Engineer: The target is the hydrogenase maturation factor HypA from Coriobacteriia.

Target sequence: MHEVGIVNGILDTVIRAARGAGASRAVLVTLRIGDMTEVVREALDFAWETFRDEDPFTRGCELAVEEVHPQSECLDCGEVFDHDRFHCRCPQCGGANVRLLHGRELDIASIEIETPDD

Starting minibinder sequence: MLAFRLSDGTIVFLRDYREANRLLREFVRRFERKERRIERLRRRGLEGERAEELRREIERLKRDLRRALRAFKRYRREMRRRGNGGEHVYFAQ

Folding the sequences together gives this model.
Amino acid sequence: MHEVGIVNGILDTVIRAARGAGASRAVLVTLRIGDMTEVVREALDFAWETFRDEDPFTRGCELAVEEVHPQSECLDCGEVFDHDRFHCRCPQCGGANVRLLHGRELDIASIEIETPDD
Amino acid sequence: MLAFRLSDGTIVFLRDYREANRLLREFVRRFERKERRIERLRRRGLEGERAEELRREIERLKRDLRRALRAFKRYRREMRRRGNGGEHVYFAQ
């Protein structure tokens, strides 16, 4: 995953969406990021701080990350199970014929904005 | 491609987002290693001039990385505007 590209894409999206909603600035962006994306949090944070301050609209905007742990379904026996990034075998039947249900998310969960009020 | 001069005179070459991201991840690992060394000194009661030196090194590296990444973003924006194939070397520092 490319944290530099992710951050710049997210900031562009946030600016467009929040301006379309009549915001004066963005205050907090919450991302949903699955463990299987292999995003390095510290790199993401550094890139965020580097690029968020280049536009007055996003200057000082905070970034929150909701981690999504991997979850799969065994296609042989139907067991749904949580696992780590490195181990994906069905705990019930031992099979490796599995489908990932969660763990690759990379999207905006929410954008908190300010609006120009009197 | 971008040729960017760091504060110590080292030149890094950045052709695309993959290379810029590799630089980012490498510097973050360097920050974290130095931070861990500072924490070990603190736990041993040895926090002093050595720890301050490490903090200064971290801040210098952070400044270098920010400048390089911002320069790369400007370079990419300019290349997209011009539609160039990337056969030129752009220099910055």
């Amino acid at each position: 995953m490319h944290e530099v590209g992710i951050v710049n894409g997210i900031l562009d999206t946030v600016i467009r969406a929040a301006r379309g909603a009549g915001a004066s600035r963005a205050v907090l962006v919450t991302l949903r990021i699955g463990d299987m994306t292999e995003v390095v949090r510290e790199a993401l944070d550094f890139a965020w701080e580097t690029f968020r301050d280049e536009d007055p609209f996003t200057r000082g905007c905070e970034l929150a990350v909701e981690e999504v742990h991997p979850q799969s379904e065994c296609l042989d026996c139907g067991e749904v199970f949580d696992h780590d990034r490195f181990h994906c075998r069905c705990p019930q039947c031992g099979g490796a014929n599995v489908r990932l249900l969660h763990g690759r998310e990379l999207d905006i969960a929410s954008i908190e904005i300010e609006t120009p009020d009197d | 491609m971008l040729a960017f001069r760091l504060s110590d005179g080292t030149i890094v070459f950045l052709r695309d987002y993959r290379e810029a991201n590799r630089l980012l991840r490498e510097f973050v690992r360097r920050f974290e290693r130095k931070e861990r060394r500072i924490e070990r000194l603190r736990r041993r009661g040895l926090e002093g001039e050595r720890a301050e030196e490490l903090r200064r090194e971290i801040e210098r590296l952070k400044r270098d990385l920010r400048r390089a990444l911002r320069a790369f973003k400007r370079y990419r924006r300019e290349m997209r505007r011009r539609g160039n194939g990337g056969e030129h070397v752009y220099f910055a520092q």

Analyst: All structures and binding outcomes here are computed predictions, and none has been measured.

Engineer: The first step makes E32→A and L69→R in the binder. E32, on helix 1, lies against the target's like-charged E42, while L69, on helix 2, touches its F46 and F51. What happens?

Analyst: The variant is far less likely to bind, by the model, and has no reliable pose. Putting a charge against two aromatic rings is the likelier culprit, though the mutations aren't separated. The starting design remains the incumbent.

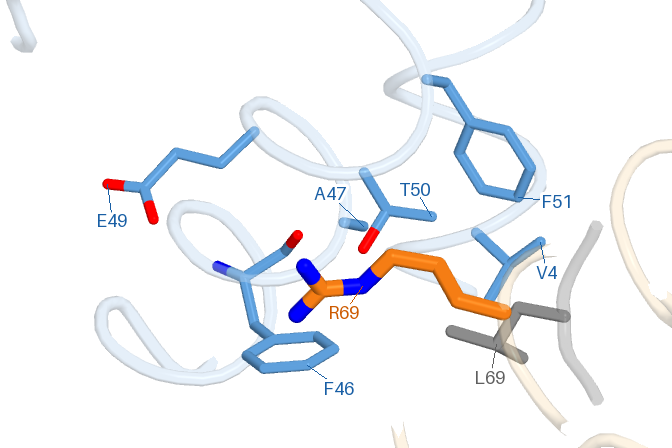
L69→R laid onto the earlier pose near target F46, T50 and F51, with the old side chain gray, the new one orange and target residues blue. Throughout, dashed lines are the polar contacts of just the one model drawn; the description keeps to bonds found in a majority of the models.

Engineer: What about Y17→E with A20→G? On helix 1, Y17 rests on the target's V4 and A20 grazes it.

Analyst: The modelled interface deteriorates sharply, leaving no trustworthy placement. Glutamate probably covers valine poorly, and glycine may loosen the helix.

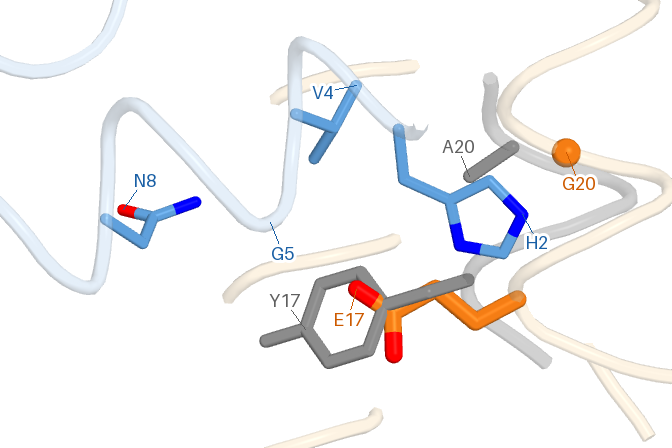
Y17→E and A20→G laid onto the earlier pose near target H2, V4, G5 and N8.

Engineer: Next come L65→D and R70→M, on helix 2. L65 touches the target's F46. R70 hydrogen-bonds to the backbone of its T50 and forms a salt bridge with its E54.

Analyst: Predicted binding is much weaker, and the model cannot settle on a complex. Aspartate brings charge to a greasy contact and methionine cannot form the salt bridge, so either could be responsible.

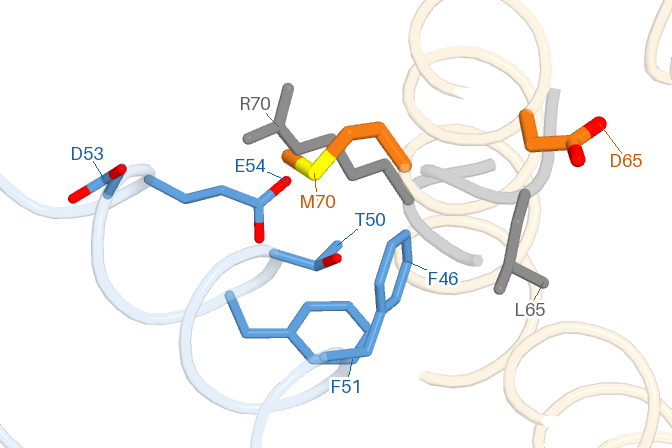
L65→D and R70→M laid onto the earlier pose near target F46, T50 and E54.

Engineer: And K73→L with R82→S, on the same helix? K73 touches the target's F51, hydrogen-bonds to N8 and pairs with E54. R82 has no lasting contact.

Analyst: This design is predicted to bind more tightly and becomes the incumbent, carrying both mutations forward. L73 lies against F51 and E54, while S82 makes no steady contact. The binder's Y17 now hydrogen-bonds to N8, and R70 loses its bond to T50. Leucine plausibly suits the aromatic ring, but its share of the gain is uncertain.

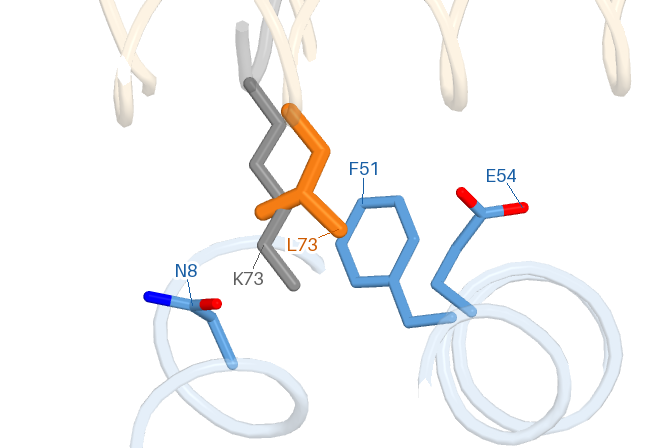
K73→L beside target N8, F51 and E54.

Engineer: On helix 1, how do R18→G and L24→I fare? R18 touches the target's H2, and L24 sits among its V4, A43 and F46.

Analyst: They leave the design far less likely to bind, by the model. G18 hardly reaches H2. I24 meets A43 and A47 but loses V4 and F46, and the binder's L69 comes off both phenylalanines. Isoleucine branches closer to the backbone, which may upset the fit, though glycine could also weaken the helix.

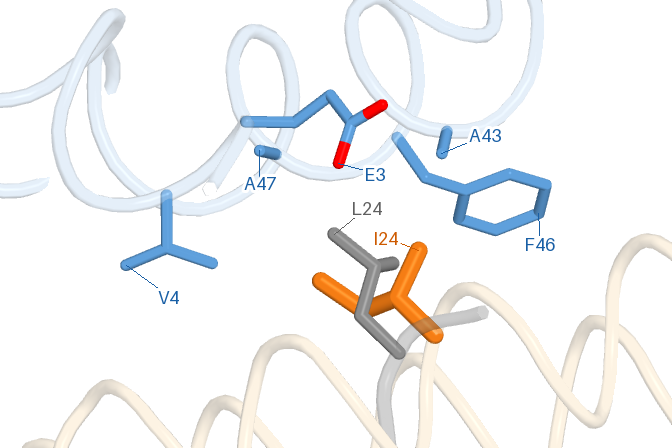
L24→I with target V4, A43, F46 and A47.

Engineer: Take N21→A with R70→H. N21, on helix 1, hydrogen-bonds to the target's E3 and to the backbone of E3 and V4. R70 still pairs with E54.

Analyst: The modelled interface deteriorates badly, with no dependable pose. Alanine's side chain cannot make those hydrogen bonds, and histidine is shorter than arginine and mostly neutral. Both losses may matter.

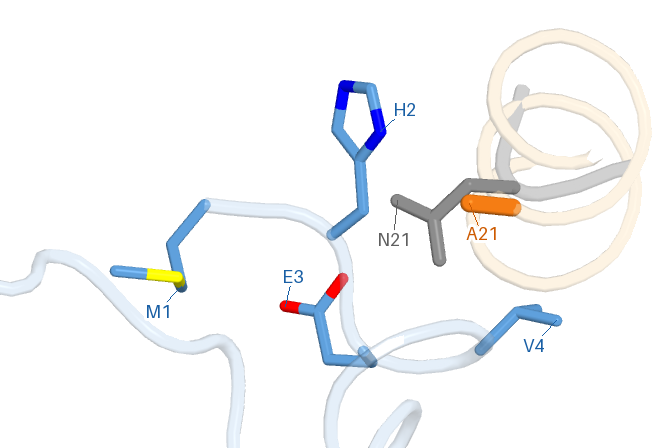
N21→A laid onto the earlier pose near target M1, H2, E3 and V4.

Engineer: What of R18→K and L73→R? R18 contacts the target's H2, and L73 its F51 and E54.

Analyst: Predicted binding is about the same, so the incumbent stays. K18 keeps H2. R73 touches F51, bonds to N8 and pairs with E54. The binder's R70 regains T50 and R77 pairs with the target's D12, while Y17 loses its bond to N8. Position 73 apparently accepts a charged side chain too, and extra polar contacts need not bring a gain.

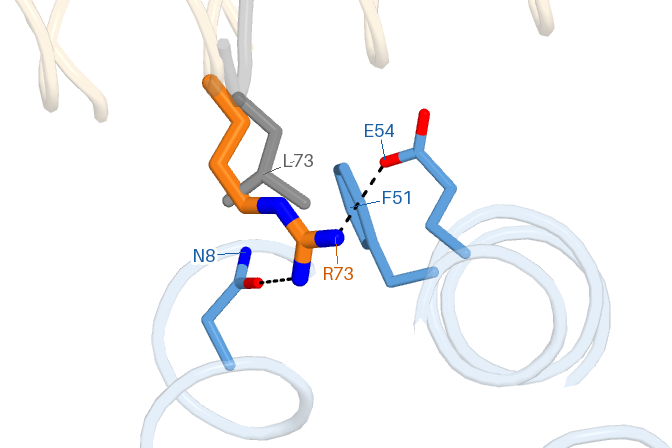
L73→R beside target N8, F51 and E54.

Engineer: Now Y17→G and L69→F. Y17 covers the target's V4 and bonds to N8, and L69 touches F46 and F51.

Analyst: The pair is predicted to bind much more weakly, and no convincing complex emerges. Glycine would leave V4 exposed, and phenylalanine may crowd the target's rings.

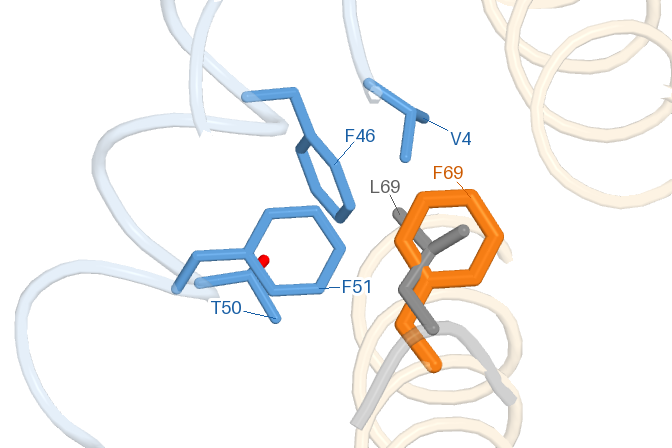
L69→F near target V4, F46, T50 and F51.

Engineer: Suppose L69→W comes with R70→Q, changing the leucine beside the target's F46 and F51 and the arginine paired with E54.

Analyst: Binding becomes far less likely, by the model, which finds no secure pose. Tryptophan may be too bulky, and glutamine lacks the charge for a salt bridge. Every replacement so far at either position has fared badly, though always alongside another mutation.

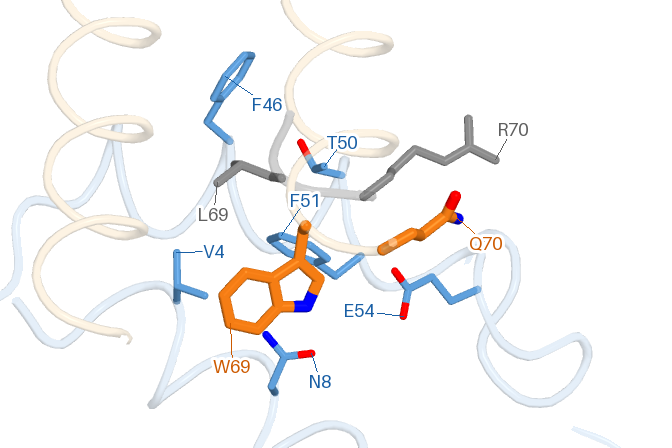
L69→W and R70→Q near target F46, T50, F51 and E54.

Engineer: How about Y17→F with E32→Q? Y17 contacts the target's V4 and N8, and E32 still sits by E42.

Analyst: The modelled interface improves, and both mutations enter the incumbent. F17 rests against V4 and N8 without the hydrogen bond, Q32 only brushes E42, and L69 loses contact with F51. The ring at 17 seems to matter more than its hydroxyl, and glutamine probably relieves charge repulsion. Either could explain the gain.

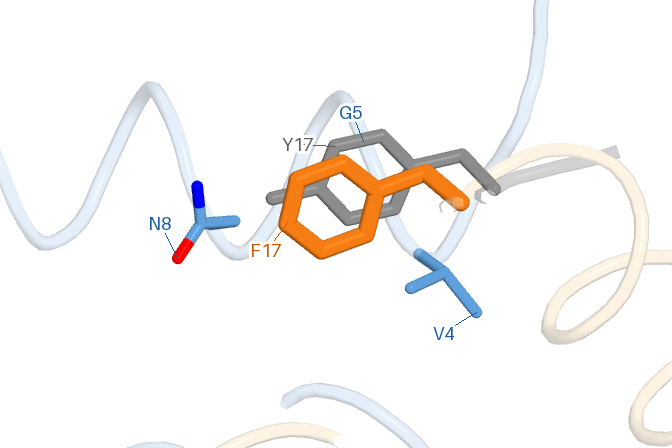
Y17→F beside target V4, G5 and N8.

Engineer: Then E35→R on helix 1 and R76→M on helix 2. Neither old residue keeps a contact with the target.

Analyst: Predicted binding tightens, making this the incumbent. R35 forms a salt bridge with the target's E42, while M76 has no steady partner. Swapping an acid for a base near E42 is the natural explanation, although an indirect effect of M76 remains possible.

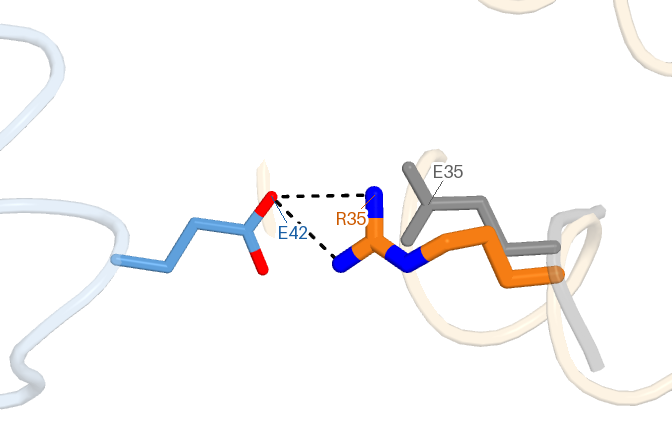
E35→R with target E42.

Engineer: What follows from L24→S and R66→F? L24 touches the target's V4, A43 and F46, and R66, on helix 2, leans on F46.

Analyst: A large deterioration of the modelled interface. S24 only skims V4 and A43. F66 contacts F46 and T50, but the binder's L69 loses F46 and R70 loses its salt bridge with E54. Small, polar serine probably leaves the hydrophobic patch underfilled, and the new ring may shift its neighbours.

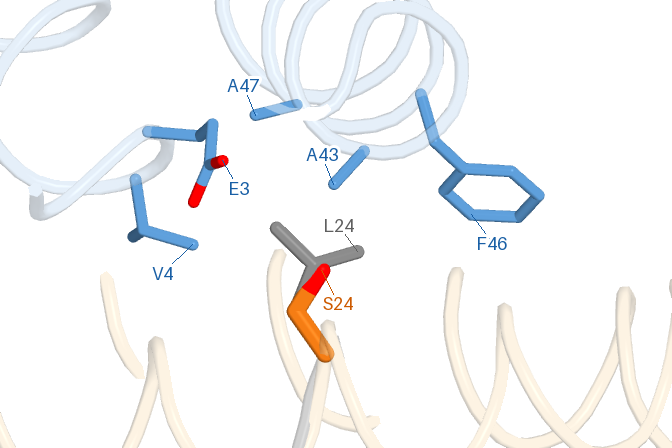
L24→S with target V4, A43, F46 and A47.

Engineer: Consider F31→I and R80→E. F31, on helix 1, meets the target's F46, and R80, on helix 2, just reaches its D12.

Analyst: The design is about as likely to bind, by the model, and the incumbent holds. I31 leaves F46 and grazes E42, E80 has no lasting contact, and R70 lies less closely against E54. The contacts given up appear to be peripheral.

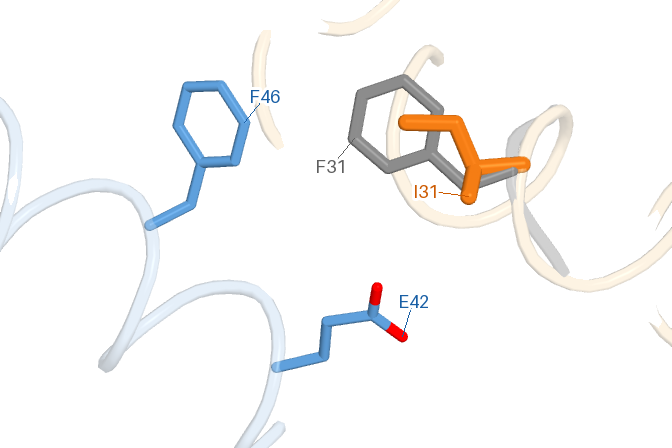
F31→I near target E42 and F46.

Engineer: And L24→F with R66→Q? Both old residues touch the target's F46, and L24 also meets V4 and A43.

Analyst: Much weaker binding is predicted, with no credible placement. Phenylalanine may overfill the space at 24, though glutamine's part is unknown. Together with the isoleucine and serine variants, this suggests that leucine's shape matters there.

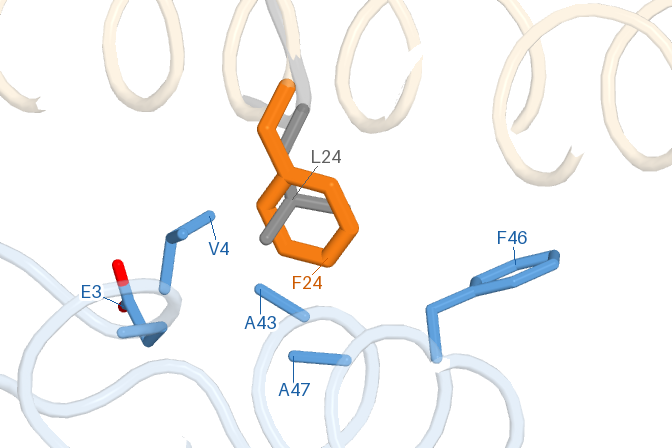
L24→F near target V4, A43, F46 and A47.

Engineer: What about E19→D on helix 1 and E87→D in a loop? Neither glutamate has a steady target contact.

Analyst: The modelled interface is essentially unchanged, and neither mutation is kept. The aspartates also stay clear of the target, while the binder's A20 settles against V4. Keeping the same charge away from the interface presumably changes little.

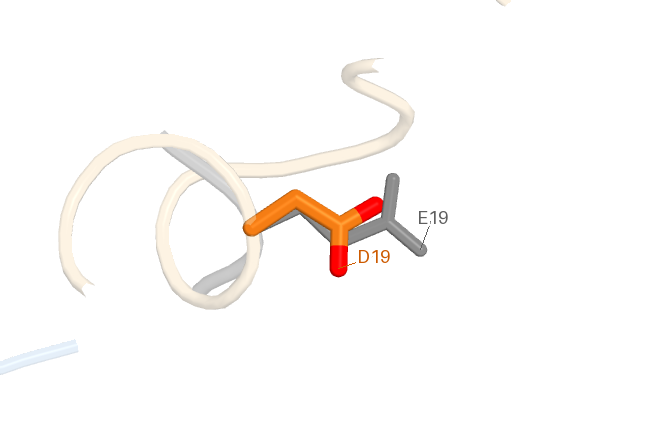
E19→D, with no target residue close enough to be drawn.

Engineer: Next are R25→K and L73→F. R25, on helix 1, pairs with the target's E3, and L73 touches F51 and E54.

Analyst: This variant is predicted to bind more weakly. K25 keeps the salt bridge and touches the target's V40, F73 keeps both neighbours, and N21 gains a bond to the backbone of M1. The contacts don't explain the decline.

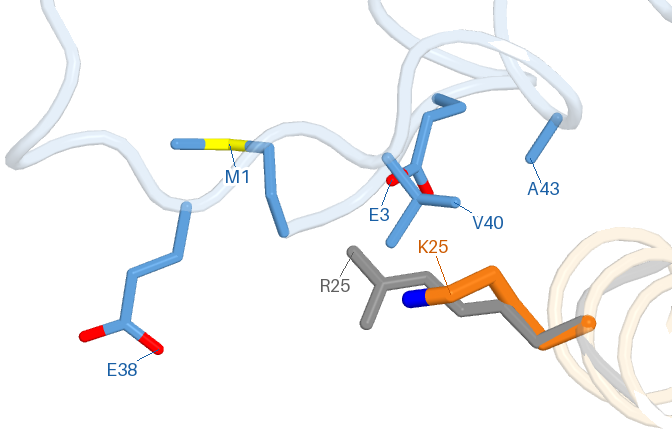
R25→K near target M1, E3, E38 and V40.

Engineer: Which design is best overall?

Analyst: The incumbent, carrying Y17→F, E32→Q, E35→R, K73→L, R76→M and R82→S. It is predicted to bind far more tightly than the start, with a confidently modelled interface in which Q32 hydrogen-bonds to the target's E42 and R74 pairs with its E54.

Final sequence: MLAFRLSDGTIVFLRDFREANRLLREFVRRFQRKRRRIERLRRRGLEGERAEELRREIERLKRDLRRALRAFLRYMREMRRSGNGGEHVYFAQ

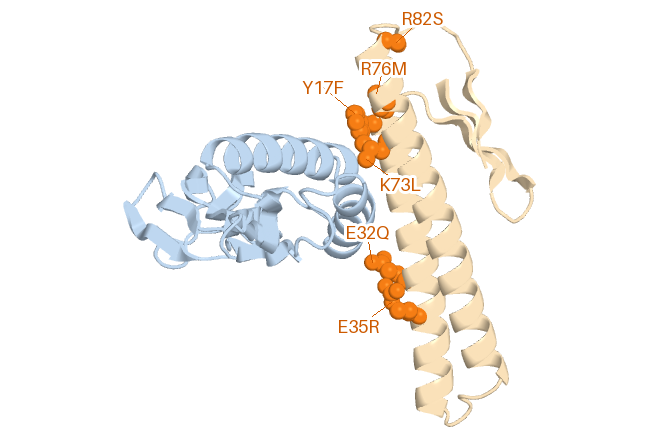
The whole final complex, with the target pale blue, the binder pale orange and side chains that differ from the start as orange spheres.

Engineer: So what does this target want from a binder?

Analyst: The predictions favor two helices covering the target's V4, A43, F46 and F51. On the binder, that means leucines at 24, 65 and 69, an aromatic ring at 17, and asparagine at 21 to hydrogen-bond with the target's backbone at E3 and V4. Position 73 accommodates leucine or arginine beside F51, and 31 seems forgiving.

Around that patch, they favor arginines facing the target's acids: binder 25 toward E3, 35 toward E42 and 70 toward E54, with neutral glutamine at 32. They disfavor acids near E42, charge at 17, 65 or 69, glycine along the contacting stretch of helix 1, and reshaping the leucines at 24 and 69. Since the mutations all come in pairs, each single-position preference is an inference.